Researcher: The target is the small subunit of molybdopterin converting factor from Cohaesibacter, or possibly one domain of it.

Target sequence: MNITIQCFGAFRPFGEALLISVSHGATVADLHGLFLKKLKEIDPSFDNPILIDNSRFATETTLLASSTLLEEGMQLAVIPPVSGG

Starting nanobody, numbered sequentially: EVQLVESGGGLVQPGGSLRLSCAASGRTSSIFIMAWFRQAPGQEREFVAGIILEYGFTLYADSVRGRFTNSRDNSKNTLYLQMNSLRAEDTAVYYCAAIGENYEESDDLLKLVDYWGQGTLVTVSS

Modeller: All structures here, and all verdicts on whether binding rises, falls or holds, are computed rather than measured.

Researcher: Say what mutating the binder's Ser106 to Ala and Leu109 to Lys does to the interaction.

Modeller: It loosens sharply in the prediction, so we keep the starting sequence. Both residues are in CDR3, where Ser106 makes a backbone hydrogen bond to the target's Arg56 and Leu109 rests on its Leu63. The variant has no reliable pose. A charge beside that leucine may be costly, but the two mutations cannot be separated.

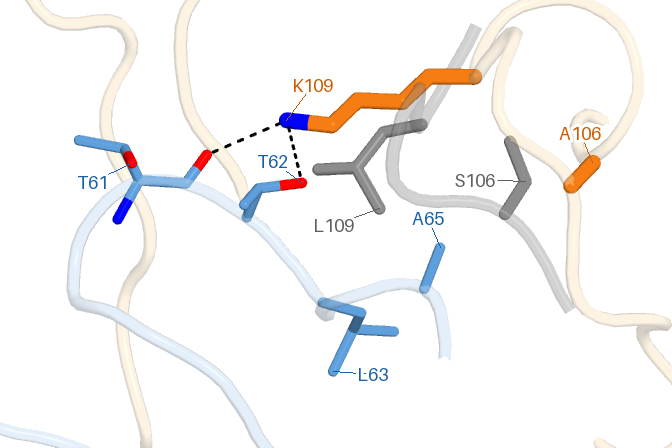
Leu109 to Lys and Ser106 to Ala near Thr62, Leu63 and Ala65, with old side chains gray, new ones orange and target residues blue. In every panel, a dashed line is a polar contact in that particular model; a bond that most other predictions lack is treated as absent in the text.

Researcher: What do Phe57 to Tyr and Glu104 to Ala do to affinity?

Modeller: They raise predicted affinity, and this becomes the parent sequence. In CDR2, Phe57 lies against the target's Phe8, Thr59, Ala77 and Ile79. Tyrosine keeps all but Ile79 and adds a hydrogen bond to the Thr59 backbone, plausibly through its hydroxyl. Position 104 only grazes the target's Arg56 before and after, though it could share the credit.

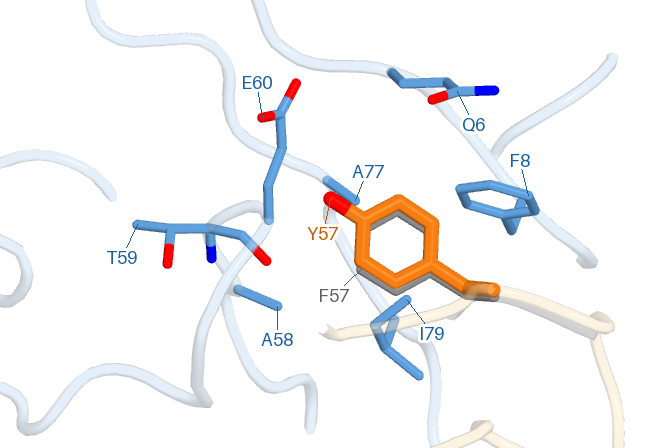
Phe57 to Tyr among the target's Phe8, Thr59, Ala77 and Ile79.

Researcher: Could Tyr55 to Thr with Glu101 to Asn cost the binder some grip?

Modeller: Yes, the predicted grip loosens, and the parent stays. Tyr55 in CDR2 covers the target's Phe8, Gly9, Ile79 and Pro80, while the smaller threonine reaches only Phe8 and Ile79. Asn101 in CDR3 sits closer against the target's Val82, but that apparently cannot make up for the missing ring.

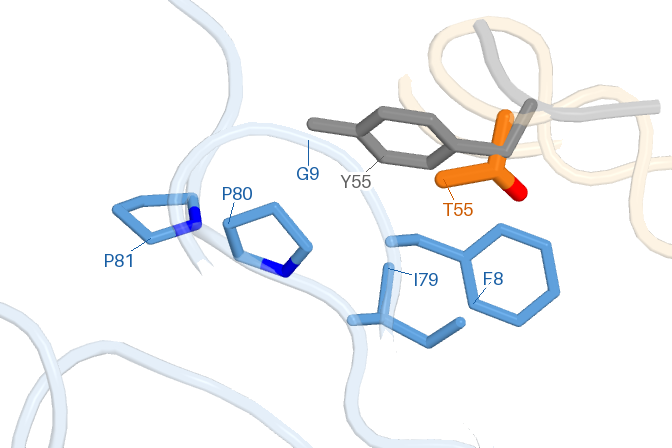
Tyr55 to Thr beside the target's Phe8, Gly9, Ile79 and Pro80.

Researcher: Say what Leu59 to Asp and Leu109 to Trp do to the interaction.

Modeller: They are predicted to loosen it greatly and are dropped. In the parent, CDR2's Leu59 lies along the target's Glu60, Thr61 and Thr62, and Leu109 meets its Thr62 and Leu63. No dependable pose emerges for the variant. Aspartate might repel Glu60, and tryptophan might crowd the same loop.

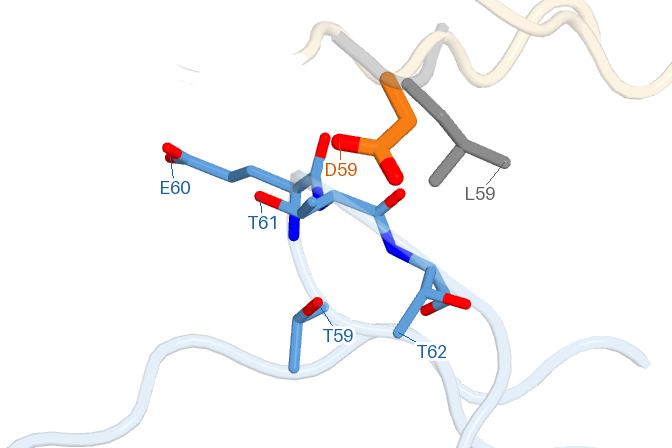
Leu59 to Asp, laid onto the parent's pose, by the target's Glu60, Thr61 and Thr62.

Researcher: What happens to affinity with Phe32 to Gly and Ser106 to Val?

Modeller: Predicted affinity falls steeply, so the parent stands. Phe32 in CDR1 presses on the target's Ile79 and Val82, and glycine leaves no lasting contact there. Val106 makes a backbone hydrogen bond to the target's Arg56, but the binder's Ile33 leaves the target's Leu63. Losing hydrophobic cover is a plausible cause.

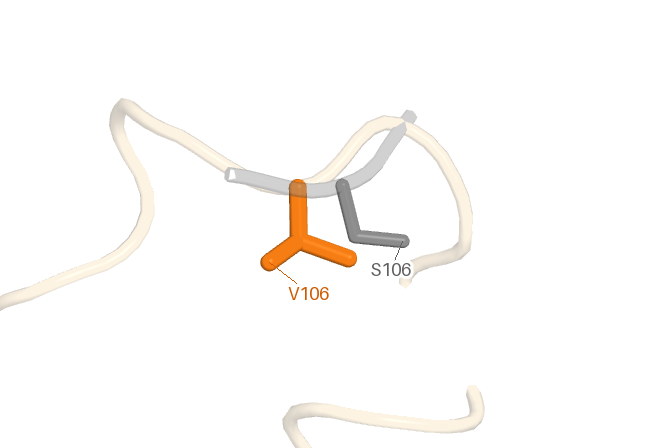
Ser106 to Val, with the old binder laid onto the new pose and no target residue close enough to draw.

Researcher: Could Tyr55 to Arg and Asp107 to Ser weaken the grip?

Modeller: Yes, severely in the prediction, and neither is kept. The parent's Asp107, in CDR3, hydrogen-bonds to the target's Thr68 and, through its backbone, to Thr62, while touching Leu64. The variant cannot be placed reliably. Arginine seems a poor substitute for a ring on the largely nonpolar patch around the target's Phe8.

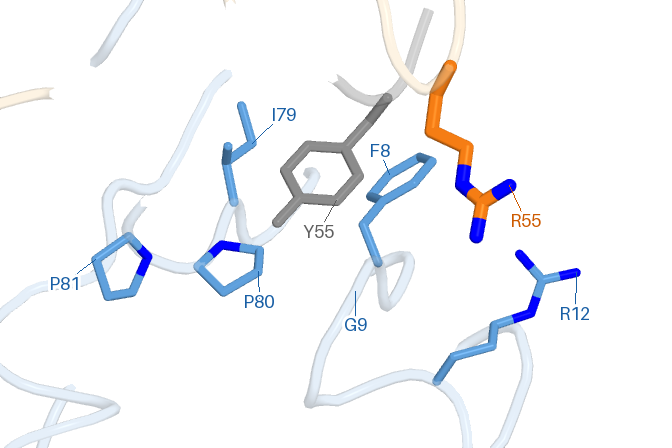
Tyr55 to Arg near the target's Phe8, Arg12, Ile79 and Pro80.

Researcher: Tell me what Tyr57 to Ser and Asp107 to Asn do to the interaction.

Modeller: The modelled interaction is far looser, so we discard both. Without a trustworthy pose I can only infer why. Serine retains a hydroxyl but lacks the ring that spans the target's Phe8, Thr59 and Ala77. Asparagine keeps aspartate's shape while removing its charge.

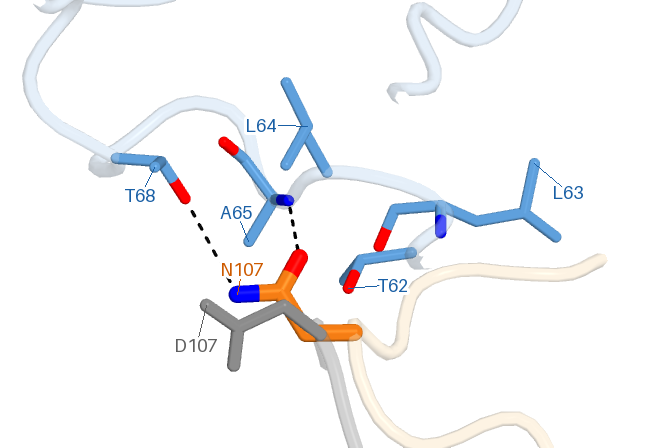
Asp107 to Asn by the target's Thr62, Leu64 and Thr68.

Researcher: What does Tyr55 to Arg do to affinity when paired with Leu109 to Ile?

Modeller: Computed affinity drops a long way, and the parent is unchanged. Again there is no credible pose. Arg55 has now fared badly with different partners, which casts suspicion on it. Still, isoleucine branches nearer the backbone than leucine and may fit the target's Thr62 and Leu63 less well.

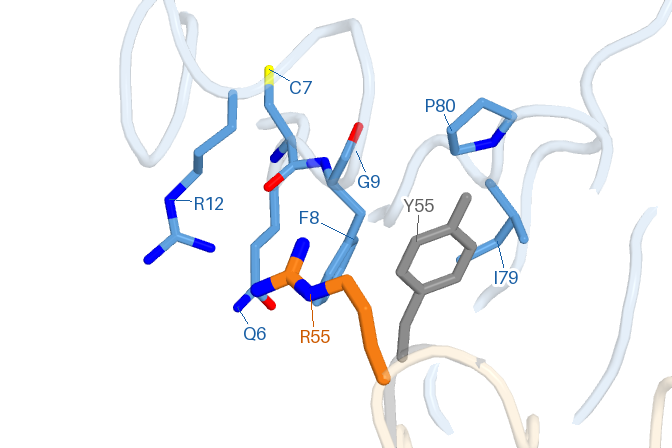
Tyr55 to Arg, laid onto the parent's pose, near the target's Phe8, Gly9 and Arg12.

Researcher: Could Leu59 to Gln and Glu105 to Leu cost some grip?

Modeller: Yes, a great deal of predicted grip, so both are set aside. The parent's Glu105, in CDR3, hydrogen-bonds to the side chain and backbone of the target's Ser66, which a leucine side chain cannot do. Glutamine makes position 59 polar. Either might explain why no convincing pose appears.

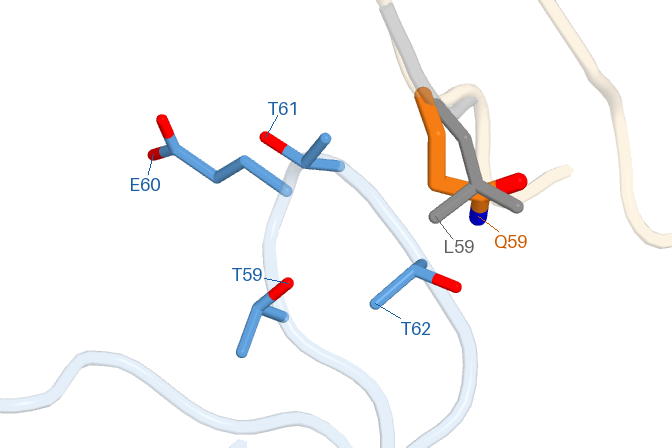
Leu59 to Gln, laid onto the parent's pose, beside the target's Glu60, Thr61 and Thr62.

Researcher: Say what Thr58 to Lys and Glu105 to Asp do to the interaction.

Modeller: They tighten the predicted interaction, and both enter the parent sequence. Asp105 keeps the bonds to the target's Ser66 and also nestles against its Ala65, while the binder's Ser106 regains its backbone bond to the target's Arg56. The shorter acid may draw CDR3 closer. Lys58 in CDR2, like threonine, only brushes the target's Glu60, though charge attraction could contribute.

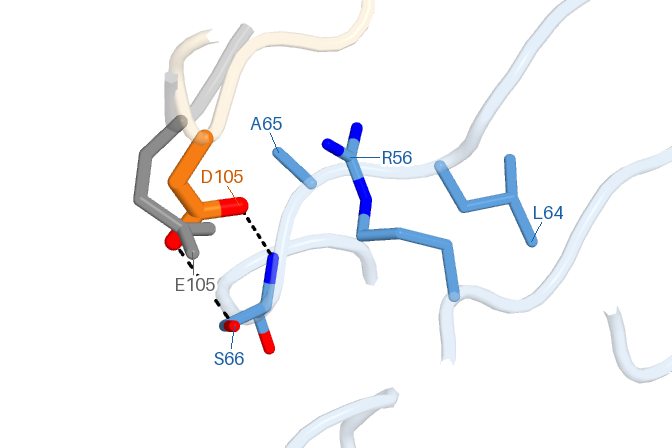
Glu105 to Asp beside the target's Arg56, Ala65 and Ser66.

Researcher: What do Leu59 to Ala and Ser106 to Thr do to affinity?

Modeller: They lower predicted affinity sharply and are not kept. Thr106 preserves the backbone bond to the target's Arg56, but Ala59 no longer reaches its Thr62. The binder's framework residues Tyr60 and Arg65 also lose their hydrogen bonds to the target's Thr61, suggesting that leucine helps seat this loop against the framework.

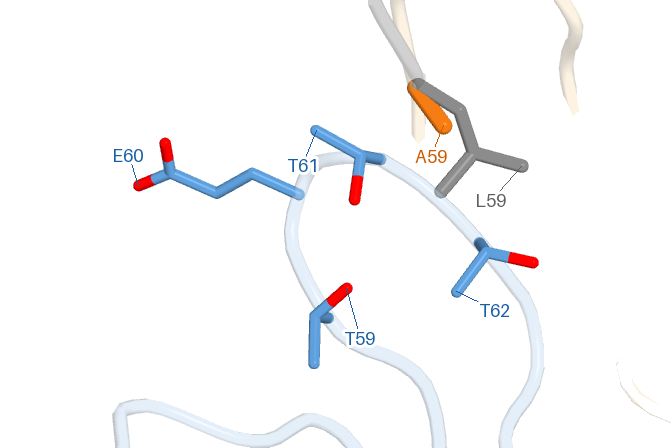
Leu59 to Ala along the target's Glu60, Thr61 and Thr62.

Researcher: Could Ile52 to Glu and Asp107 to Gly loosen the grip?

Modeller: No, the predicted grip stays about as before, and we keep the parent. Glu52 in CDR2 touches the target's Ile79 as isoleucine does. Gly107 gives up contact with the target's Leu64 and Ala65 but retains the backbone bond to Thr62. So aspartate is dispensable in this pairing, and the earlier losses involving position 107 may owe more to the accompanying mutations.

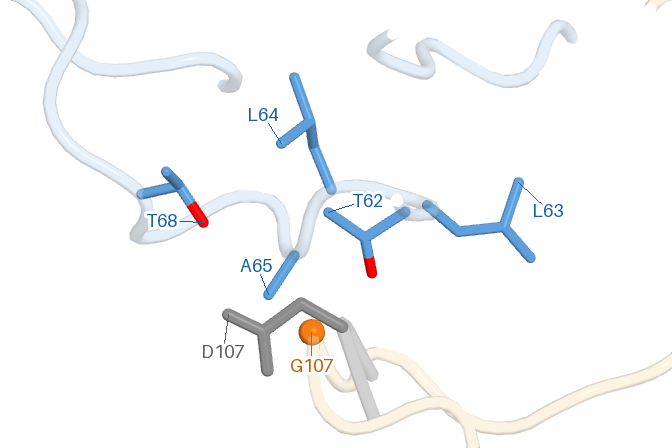
Asp107 to Gly by the target's Thr62, Leu64 and Ala65.

Researcher: Say what Glu54 to Ile and Asp105 to Ser do to the interaction.

Modeller: It becomes much looser in the model, so neither goes forward. Ile54 in CDR2 makes fuller contact with the target's Val82, but Ser105 lets go of its Ala65 and Ser66. Together with the leucine variant, this suggests that position 105 needs a carboxylate to accept hydrogen bonds from Ser66.

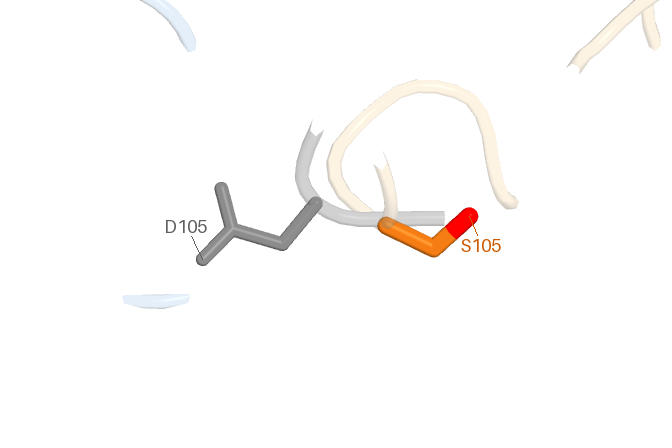
Asp105 to Ser, with the old binder laid onto the new pose and no target residue within drawing range.

Researcher: What do Glu101 to Asn and Asn102 to Gln do to affinity?

Modeller: Predicted affinity rises, giving a new parent sequence. Neither Asn102 before nor Asn101 afterwards has a persistent target contact. Gln102, however, lies against the target's Pro81 and Val82, hydrogen-bonds to the Val82 backbone, and bonds to Arg56 through its own backbone. Its extra methylene probably supplies the reach, although this step does not isolate it.

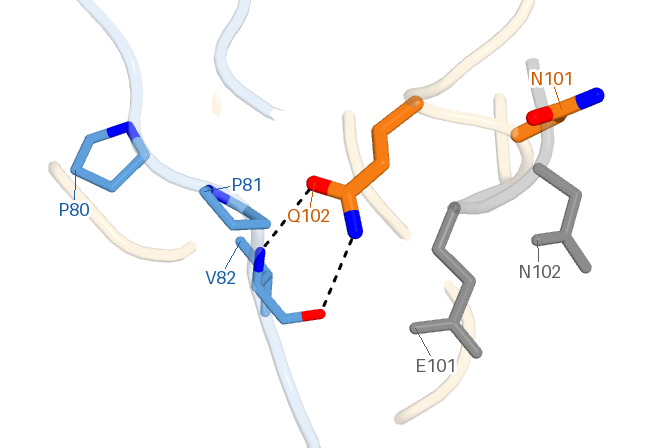
Asn102 to Gln and Glu101 to Asn near the target's Pro80, Pro81 and Val82, with the old binder laid onto the new pose.

Researcher: Could Gly100 to Thr and Tyr103 to Leu cost any grip?

Modeller: No, the computed grip is essentially unchanged, and the parent remains. Both positions are in CDR3. Residue 100 makes no stable contact either way, and Leu103 leans on the target's Asn54 as tyrosine does, so that contact seems not to need a ring.

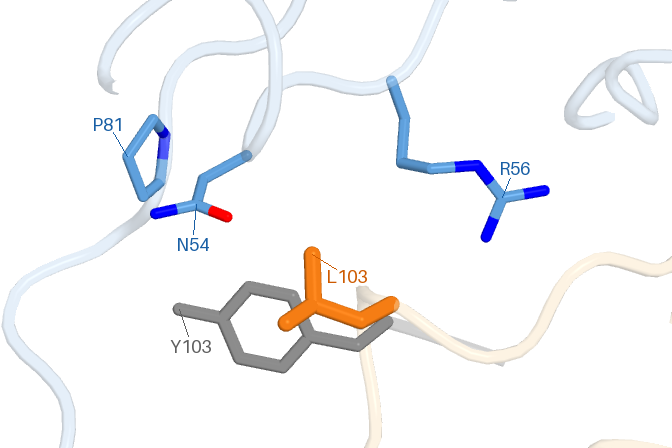
Tyr103 to Leu near the target's Asn54, Arg56 and Pro81.

Researcher: Tell me what Tyr57 to Phe and Gln102 to Asn do to the interaction.

Modeller: These reversions loosen the predicted interaction and are dropped. Phe57 loses the hydrogen bond to the target's Thr59 backbone and the contact with its Ile79, while Asn102 disengages from the target. That fits the earlier gains, without showing which position matters more.

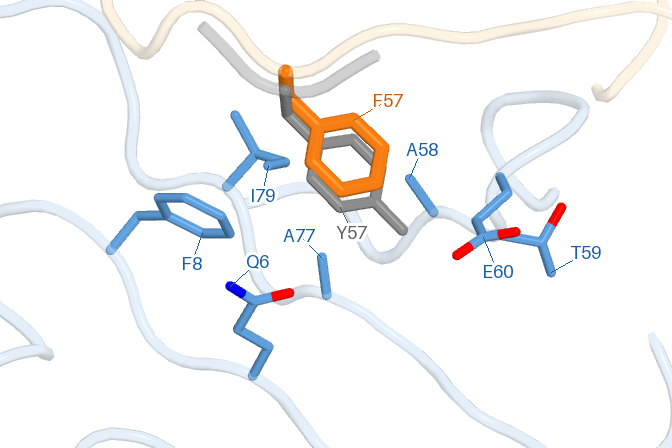
Tyr57 to Phe among the target's Phe8, Thr59, Ala77 and Ile79.

Researcher: What do Leu59 to Ile and Asp107 to Thr do to affinity?

Modeller: They lower it in the prediction, so the parent holds. Ile59 keeps the target's Thr61 and Thr62 but misses Glu60, and the binder's Arg65 loses its bond to the Glu60 backbone. Thr107 still touches the target's Leu64 and Ala65 but lacks the backbone bond to Thr62. Branching close to the backbone may suit neither site.

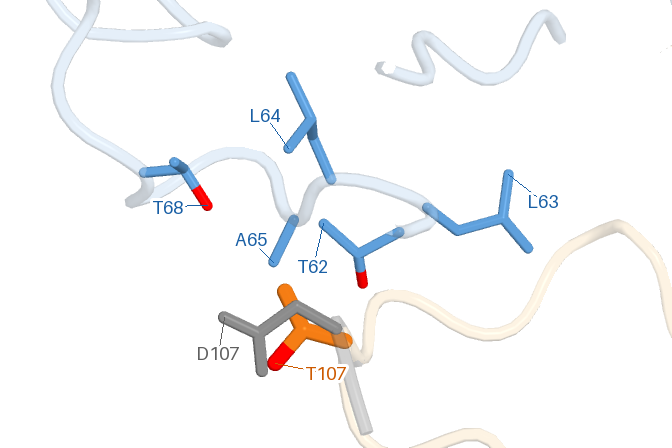
Asp107 to Thr by the target's Thr62, Leu64 and Ala65.

Researcher: Could Ile33 to Ala and Gln102 to Arg weaken the grip?

Modeller: No, the modelled grip is about the same, and we stay with the parent. Ala33 in CDR1 loses the target's Leu63, but the binder's Phe32 and Ile52 now touch it, perhaps compensating. Arg102 keeps the target's Arg56 and Pro81, and trades Val82 for hydrogen bonds to the backbones of Asn54 and Ile79. Another long hydrogen-bond donor seems workable here.

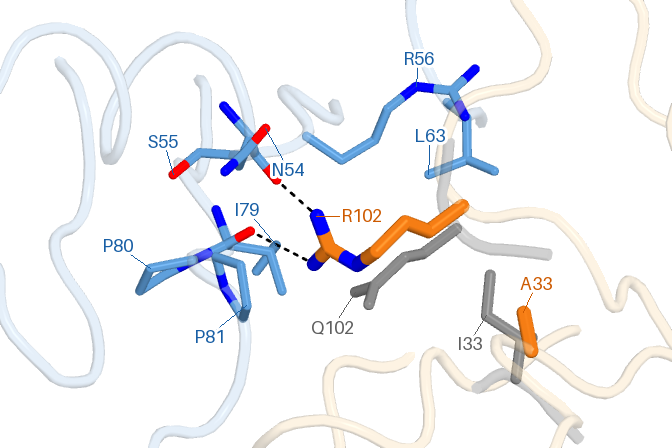
Gln102 to Arg and Ile33 to Ala near the target's Asn54, Arg56, Leu63, Ile79 and Pro81.

Researcher: Say what Leu59 to Lys and Ser106 to Trp do to the interaction.

Modeller: They loosen the predicted interaction drastically, and neither is kept. No reliable pose shows whether lysine could pair with the target's Glu60. It may fail to reproduce leucine's fit along that loop, or tryptophan may be too bulky where serine approaches the target's Arg56.

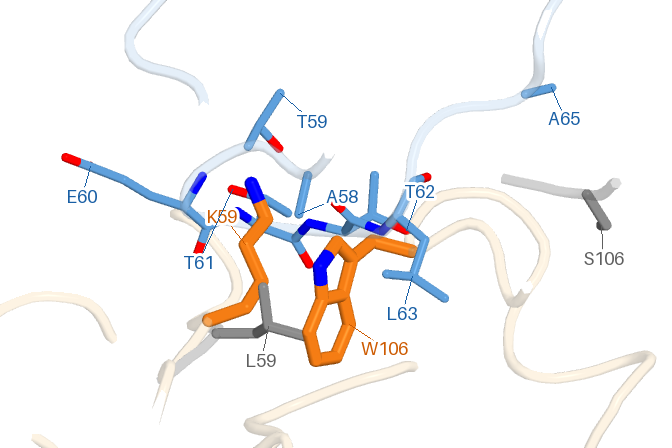
Leu59 to Lys and Ser106 to Trp, laid onto the parent's pose, near the target's Glu60, Thr62 and Leu63.

Researcher: Which design comes out best, and what does this target want?

Modeller: The best carries Phe57 to Tyr, Thr58 to Lys, Glu101 to Asn, Asn102 to Gln, Glu104 to Ala and Glu105 to Asp. Its predicted binding is far better than the start's, with moderate confidence in the interface.

Its sequence is: EVQLVESGGGLVQPGGSLRLSCAASGRTSSIFIMAWFRQAPGQEREFVAGIILEYGYKLYADSVRGRFTNSRDNSKNTLYLQMNSLRAEDTAVYYCAAIGNQYADSDDLLKLVDYWGQGTLVTVSS

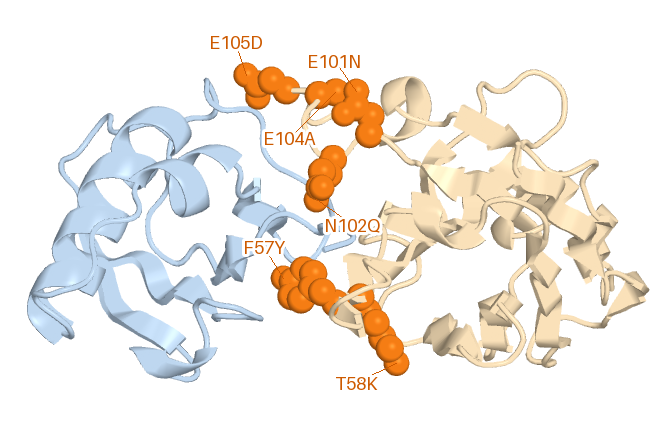
The final complex, with the target pale blue, the binder pale orange and side chains that differ from the start as orange spheres.

Modeller: The predictions favor aromatic cover for the target's Phe8, Ile79 and Val82, supplied by the binder's Phe32, Tyr55 and Tyr57, with Tyr57 also bonding to the target's Thr59 backbone. They favor Leu59 along the target's Glu60 to Thr62, supported by framework Tyr60 and by Arg65's salt bridge to Glu60.

In CDR3, they favor a long donor at 102, glutamine or arginine, near the target's Pro81; an acid at 105, preferably aspartate, for its Ser66; serine at 106 beside its Arg56; and leucine at 109 against its Leu63. Binder positions 33, 52, 100, 103 and 107 tolerate some change.

Since every step pairs mutations, the warnings are inferences: avoid shrinking the aromatic residues, putting arginine at 55, removing the acid at 105, or replacing Leu59, Ser106 or Leu109, even conservatively.